Client: The target is a bacterial toxin of the BrnT family. Its site combines a strand edge, whose backbone needs hydrogen-bond partners, with greasy side chains bordered by charges. How does a minibinder satisfy both?

Target sequence: MEFEWDEPRNELNIQKHGVSFLSAARVFDGPVFTVIENRKDYGEIRYISIGKVEVTELYVVYAVRNRRLRIISARRANRNERRKYREIFP

Starting binder: QKTLEELLESSEDPKEAFFRFLEYVSENGEDEEDYYKYFQIFSEYREKRGGDKAFKQFIVIVIKQ

The predicted pose of the binder on its target:
Amino acid sequence: MEFEWDEPRNELNIQKHGVSFLSAARVFDGPVFTVIENRKDYGEIRYISIGKVEVTELYVVYAVRNRRLRIISARRANRNERRKYREIFP
Amino acid sequence: QKTLEELLESSEDPKEAFFRFLEYVSENGEDEEDYYKYFQIFSEYREKRGGDKAFKQFIVIVIKQ
Repeated sequence: MEFEWDEPRNELNIQKHGVSFLSAARVFDGPVFTVIENRKDYGEIRYISIGKVEVTELYVVYAVRNRRLRIISARRANRNERRKYREIFP
Repeated sequence: QKTLEELLESSEDPKEAFFRFLEYVSENGEDEEDYYKYFQIFSEYREKRGGDKAFKQFIVIVIKQ
């Protein structure tokens, strides 16, 4: 599986959230829990994964098609999301 | 054309199985009923492979609306 993204979106995501898509891709090297974000409007299914890079839990939104994982946005997980992650992966 | 079960069984790596599952859902899922069905298949696959702790690292949760 290869990762991809729109570079202008990556730059905006860094400005807005302090998280690069390159670092967000690293969540998939460890435990993640994933939900379908849903669907009614985009013409494609999107997924949300919560994972961890070093000491930081990240919230990553992406799509999967044609053997590529396209990162759409990423941010640090909030308190409730971190609590859920730690419950699933103690 | 391969079924989801066949795709998962042919995967040697839990990360690859997880990504193939997500891709399958994207290509074949039309509604929430499909998503629940596919998640159940993936969950059963993970339980079957549960002796390999690496398969416990990829958990999928379906949110009801």

Consultant: The binder's strand pairs with target Val32 and Thr34, while its second helix lays Phe18, Phe19 and Leu22 over a patch including target Phe28, Tyr47, Tyr62 and Leu69. All structures and outcomes here are computed predictions, not laboratory measurements. Each mutant is compared with the parent, the best binder so far.

Client: What about tyrosine in place of Phe18 and alanine in place of Leu22?

Consultant: That mutant ranks lower, so the parent stays. Tyr18 gains hydrogen bonds to target Thr34 and Tyr62 but leaves target Phe28 and Val32, and Ala22 cannot reach that tyrosine. The polar gains probably fail to repay the lost packing.

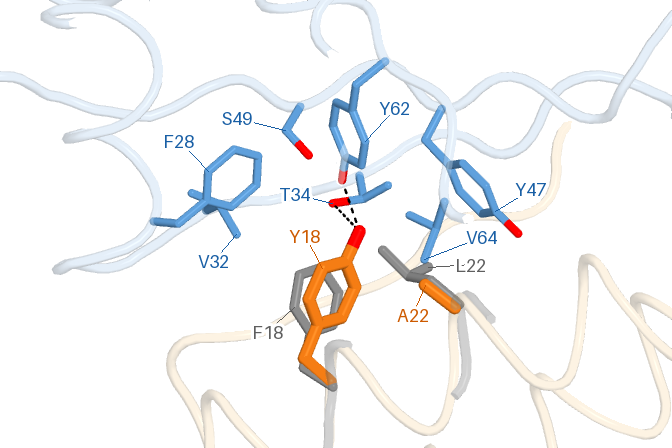
Tyrosine in place of Phe18 and alanine in place of Leu22 near target Phe28, Thr34 and Tyr62, with old side chains gray, new ones orange and target residues blue. Each close-up shows one of several predicted models, with close polar atoms joined by dashes; some don't hold up in repeat predictions, and the text doesn't count them.

Client: And methionine in place of Lys15, leucine in place of Phe19, lysine in place of Leu22 and asparagine in place of Phe39?

Consultant: They are predicted to impair binding severely. The binder has no reliable placement. Losing the salt bridge from Lys15 to target Asp29 and burying a charge at position 22 are plausible causes, though neither is isolated.

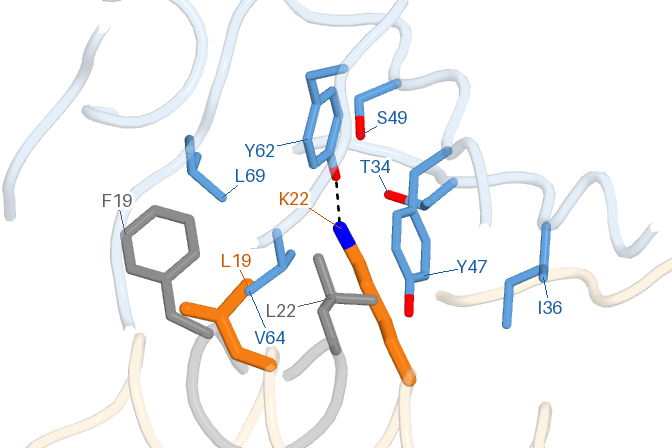
Lysine in place of Leu22 and leucine in place of Phe19, near target Tyr47, Tyr62 and Leu69.

Client: What of leucine in place of Ser26, arginine in place of Tyr35, tyrosine in place of Phe39 and asparagine in place of Val60?

Consultant: This ranks far lower, and how it docks is uncertain. The parent's Ser26 hydrogen-bonds to target Tyr47 and the backbone of target Val64. Leucine lacks a hydroxyl, which may be part of the trouble.

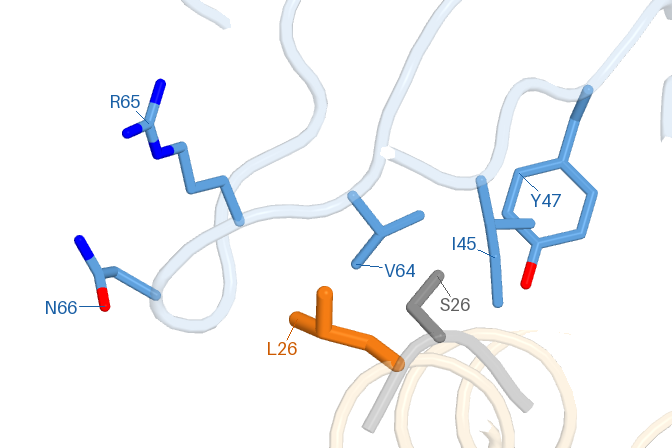
Leucine in place of Ser26, near target Tyr47 and Val64.

Client: How about lysine in place of Ile59, on the strand, and lysine in place of Ile63, just beyond?

Consultant: The pair is predicted to improve binding and becomes the parent. Lys59 keeps the backbone bonds to target Val32 and Thr34, and lies against target Phe33 and Ile88 instead of Ile88 and Phe89. Position 63 lets go of target Val35. These contacts do not clearly explain the gain.

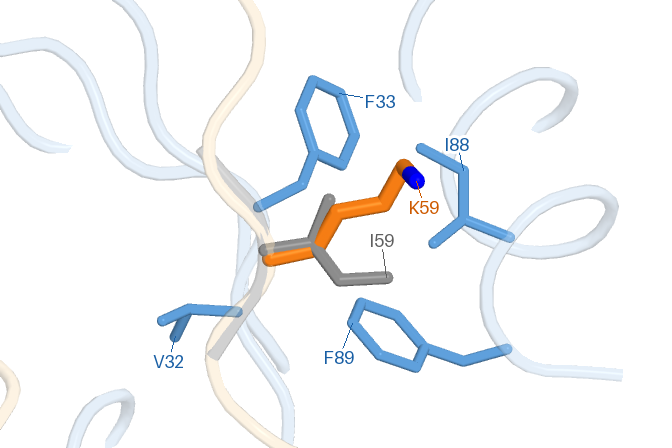
Lysine in place of Ile59, near target Phe33, Ile88 and Phe89.

Client: Asparagine in place of Asp31, in a loop, with arginine in place of Lys59?

Consultant: That underperforms in silico. Position 31 has no lasting target contact either way, and Arg59 keeps lysine's partners, so the reason is unclear.

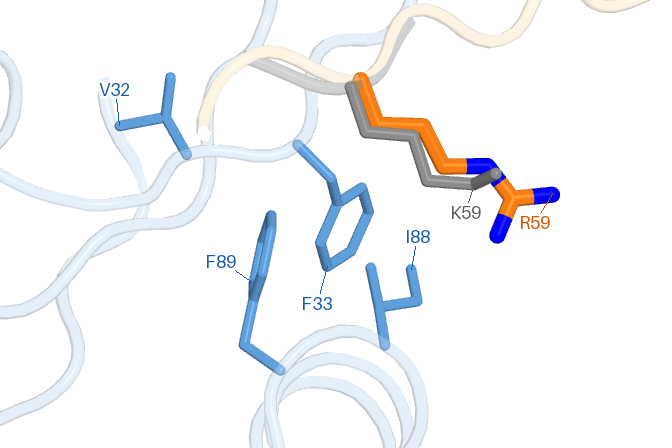
Arginine in place of Lys59, near target Phe33 and Ile88.

Client: What happens at the strand's beginning with lysine in place of Gln57 and valine in place of Phe58?

Consultant: They are expected to hurt greatly. Lys57 preserves the backbone bond to target Val32, but Val58 only grazes that residue, and binder Lys15 and Phe18 stop packing against target Phe28. Removing the large ring may loosen this hydrophobic corner, despite gains elsewhere.

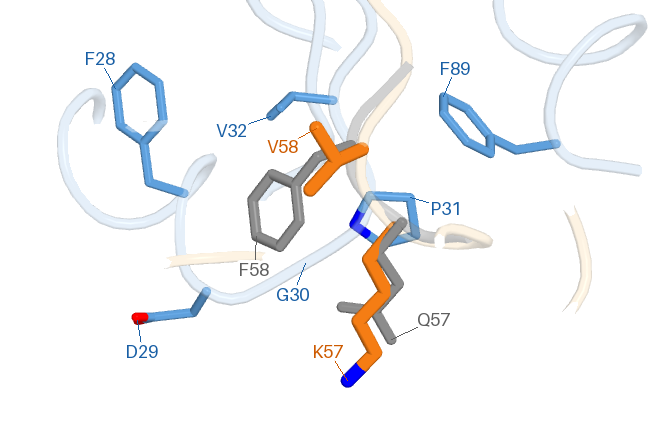
Lysine in place of Gln57 and valine in place of Phe58, near target Phe28, Pro31 and Val32.

Client: And tyrosine in place of Phe19, with isoleucine back in place of Lys59?

Consultant: The mutant ranks lower, so Lys59 stays. Tyr19 retains target Met1 and Leu69 but loses Phe28, while Ile59 trades target Phe33 for Phe89. Packing on target Val35 and Ile36 also thins. Either mutation could be responsible.

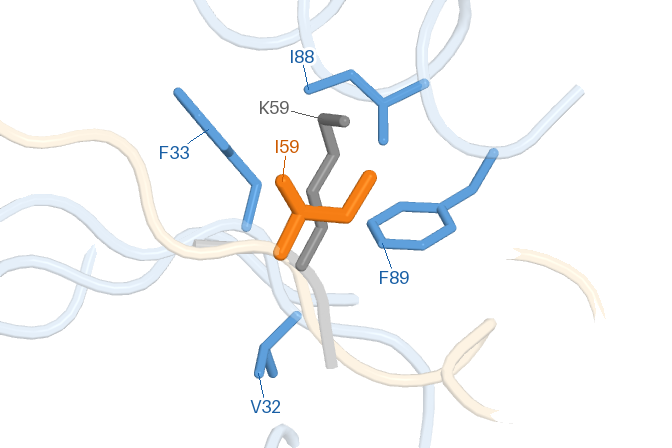
Isoleucine in place of Lys59, near target Phe33, Ile88 and Phe89.

Client: Consider phenylalanine in place of Leu22, isoleucine in place of Phe39, histidine in place of Phe58 and leucine in place of Ile61.

Consultant: Together they are expected to reduce affinity sharply. Phe22 reaches target Thr34 as binder Phe18 loses it, suggesting crowding. Leu61 keeps its backbone bond but loses packing on target Phe33 and Val35, and target Phe28 is less covered.

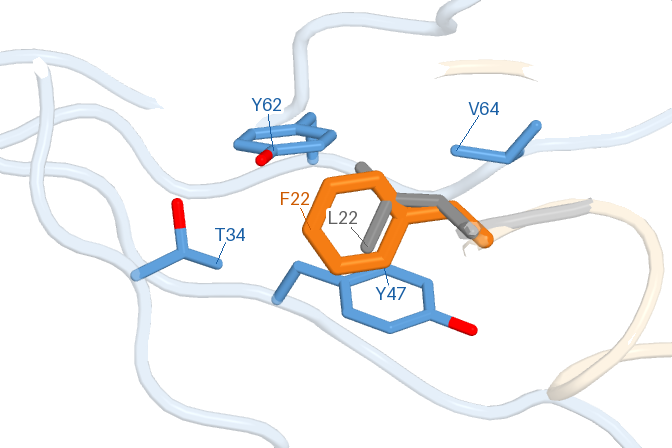
Phenylalanine in place of Leu22, near target Thr34, Tyr47 and Val64.

Client: What does valine in place of Glu23 do alone, on the second helix?

Consultant: It ranks higher and is carried forward. Glutamate's hydrogen bonds to the backbone of target Asn66 and Arg67 disappear, and valine only brushes the target. However, binder Lys15, Phe19 and Leu22 gain packing on target Met1, Arg67 and Leu69, respectively. Some other contacts go, but the helix may settle better overall.

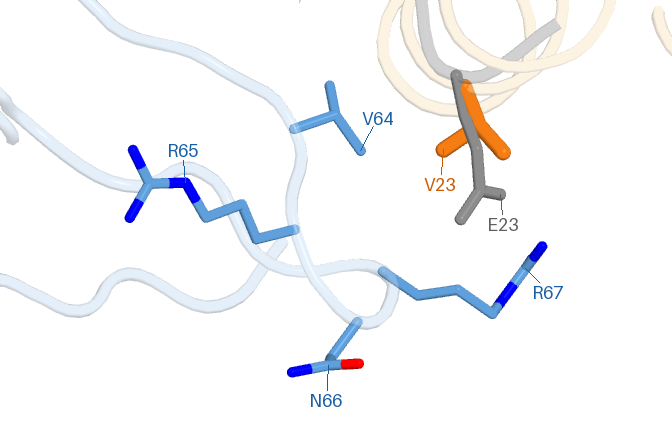
Valine in place of Glu23, near target Val64, Asn66 and Arg67.

Client: Lysine in place of Glu30, with asparagine in place of Gln57?

Consultant: This is predicted to impair binding. Loop position 30 loses its backbone hydrogen bond to target Arg39, and a positive charge may be unwelcome there. Asn57 leaves target Gly30 but keeps target Pro31 and Val32.

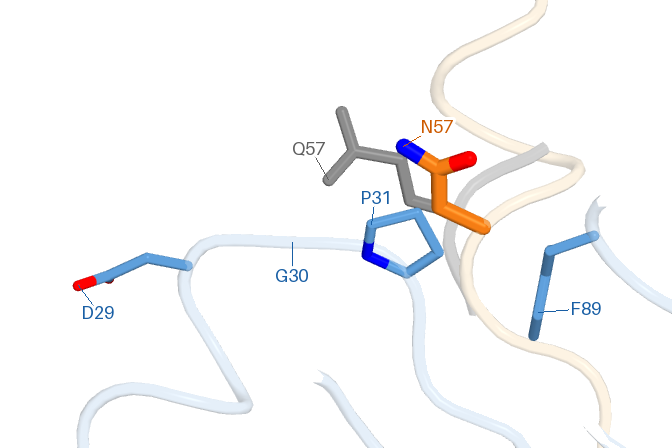
Asparagine in place of Gln57, near target Gly30 and Pro31.

Client: How about tryptophan in place of Phe19, isoleucine in place of Val25, and leucine in place of both Lys56 and Val60?

Consultant: That underperforms badly in silico. Trp19 bonds to the backbone of target Arg67 but leaves target Leu69. The binder shifts, and its Ser26 loses its hydrogen bonds to target Tyr47. Added bulk may be displacing the helix.

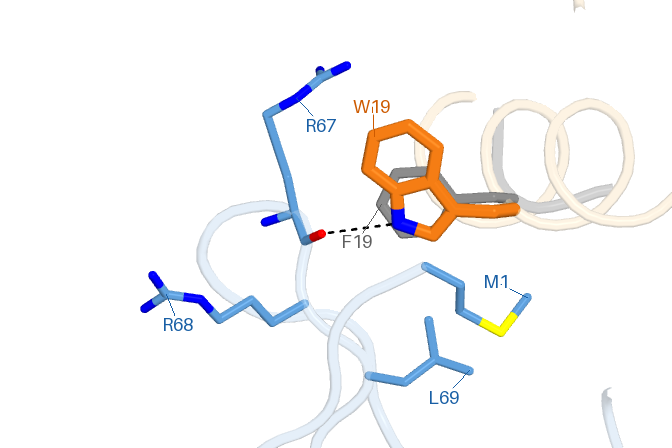
Tryptophan in place of Phe19, near target Met1, Arg67 and Leu69.

Client: And tyrosine in place of Leu22, leucine in place of Phe39, lysine in place of Arg46 and glutamine in place of Lys56?

Consultant: The combination ranks far lower. Tyr22 hydrogen-bonds to target Thr34 and Tyr62, but binder Phe18 loses target Phe28 and Thr34, and Leu39 loses target Ile36. Again, a ring at 22 seems to compete with Phe18 for room.

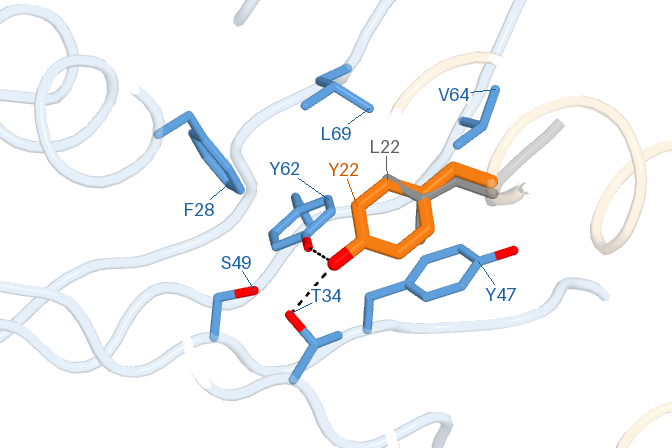
Tyrosine in place of Leu22, near target Thr34, Tyr47 and Tyr62.

Client: What of isoleucine in place of Tyr35, aspartate in place of Glu44, asparagine in place of Gln57 and alanine in place of Ile61?

Consultant: These are expected to help, and all enter the parent. On the third helix, Ile35 still covers target Ile36 and Ile45, without tyrosine's bond to target Arg39. Asn57 and Ala61 keep their backbone pairing with less packing, and Asp44 makes no stable contact. Nothing here clearly explains the gain, and Asn57 also appears in a lower-ranked mutant.

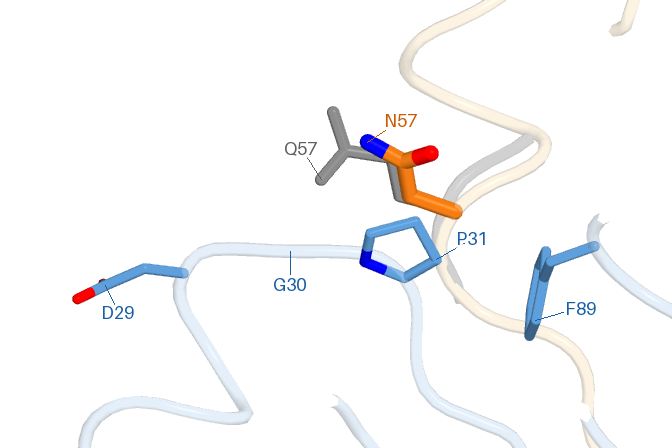
Asparagine in place of Gln57, near target Asp29, Gly30 and Pro31.

Client: Arginine in place of Lys15, by itself?

Consultant: It ranks about level, so lysine stays. Both form the salt bridge to target Asp29, while arginine swaps packing on target Phe28 for a hydrogen bond to its backbone. Either positive side chain appears adequate.

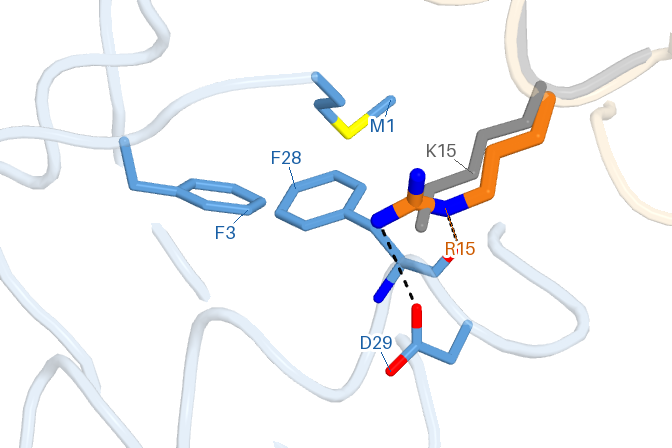
Arginine in place of Lys15, near target Met1, Phe28 and Asp29.

Client: Valine in place of Phe39, with arginine in place of Lys59?

Consultant: Predicted binding is essentially unchanged, and the parent stands. Arg59 mirrors lysine's contacts. Val39 scarcely reaches target Ile36, but binder Phe21 and Val25 now meet it, perhaps compensating.

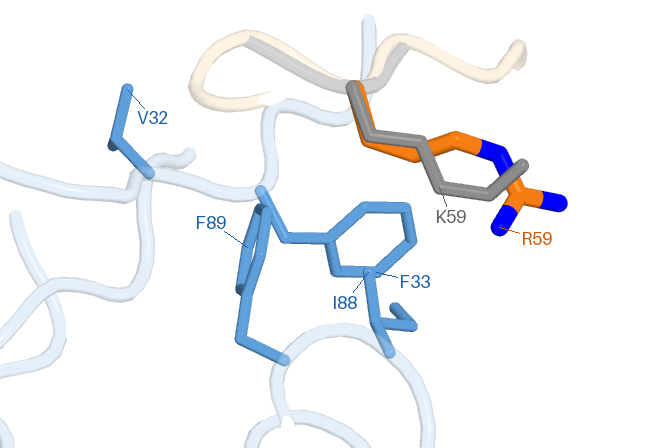
Arginine in place of Lys59, near target Val32, Phe33 and Ile88.

Client: And serine in place of Thr3, with lysine in place of Phe39?

Consultant: This outperforms the parent in silico and replaces it. Neither Ser3, in a loop, nor Lys39, on the third helix, holds a target contact. Binder Phe21 and Val25 take over target Ile36, but they also do so in the Val39 mutant, so that alone cannot explain the gain.

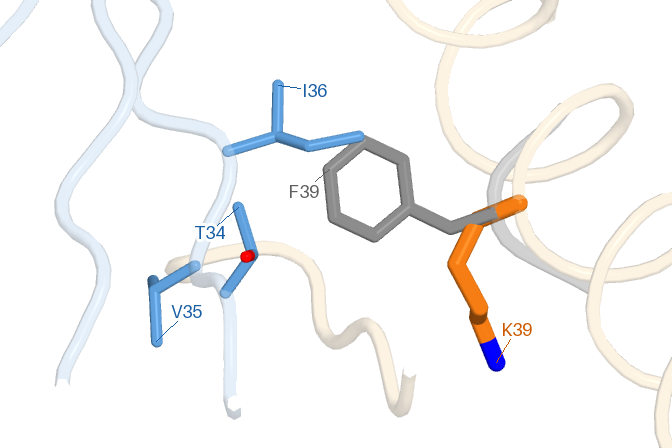
Lysine in place of Phe39, near target Thr34, Val35 and Ile36.

Client: Which design is best overall?

Consultant: That mutant, which ranks far higher than the start and has a confidently predicted interface.

Final binder: QKSLEELLESSEDPKEAFFRFLVYVSENGEDEEDIYKYKQIFSDYREKRGGDKAFKNFKVAVKKQ

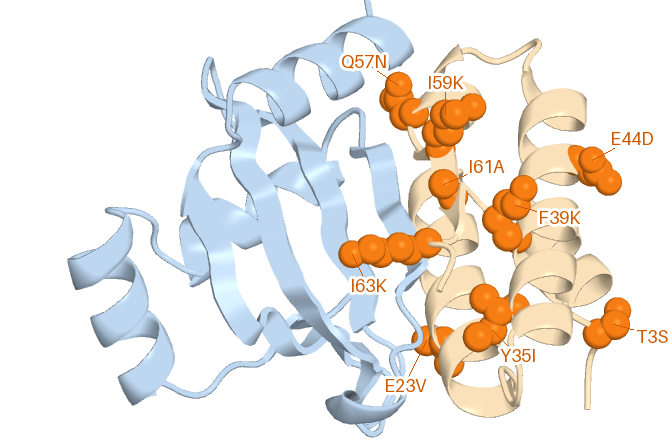
The whole final complex, with the target pale blue, the binder pale orange and side chains that differ from the start as orange spheres.

Client: So what does this target want?

Consultant: The predictions favor backbone pairing from binder positions 57, 59, 61 and 63 to target Val32, Thr34 and Ile36. Lysine suits 59 and alanine suffices at 61. They also favor a hydrophobic helix face of Phe18, Phe19 and Leu22, with valine rather than glutamate at 23 and a small Ser26 bonding to target Tyr47. Nonpolar side chains at 21, 25 and 35 cover target Ile36. At the rim, binder Lys15, Glu27 and Lys63 end up paired with target Asp29, Arg67 and Glu37, respectively.

They argue against shrinking Leu22 or giving it a charge or a ring, and against replacing Phe19 or Phe58, although those mutations always come with others. New hydrogen bonds appear to be a poor trade when they cost the helix its packing.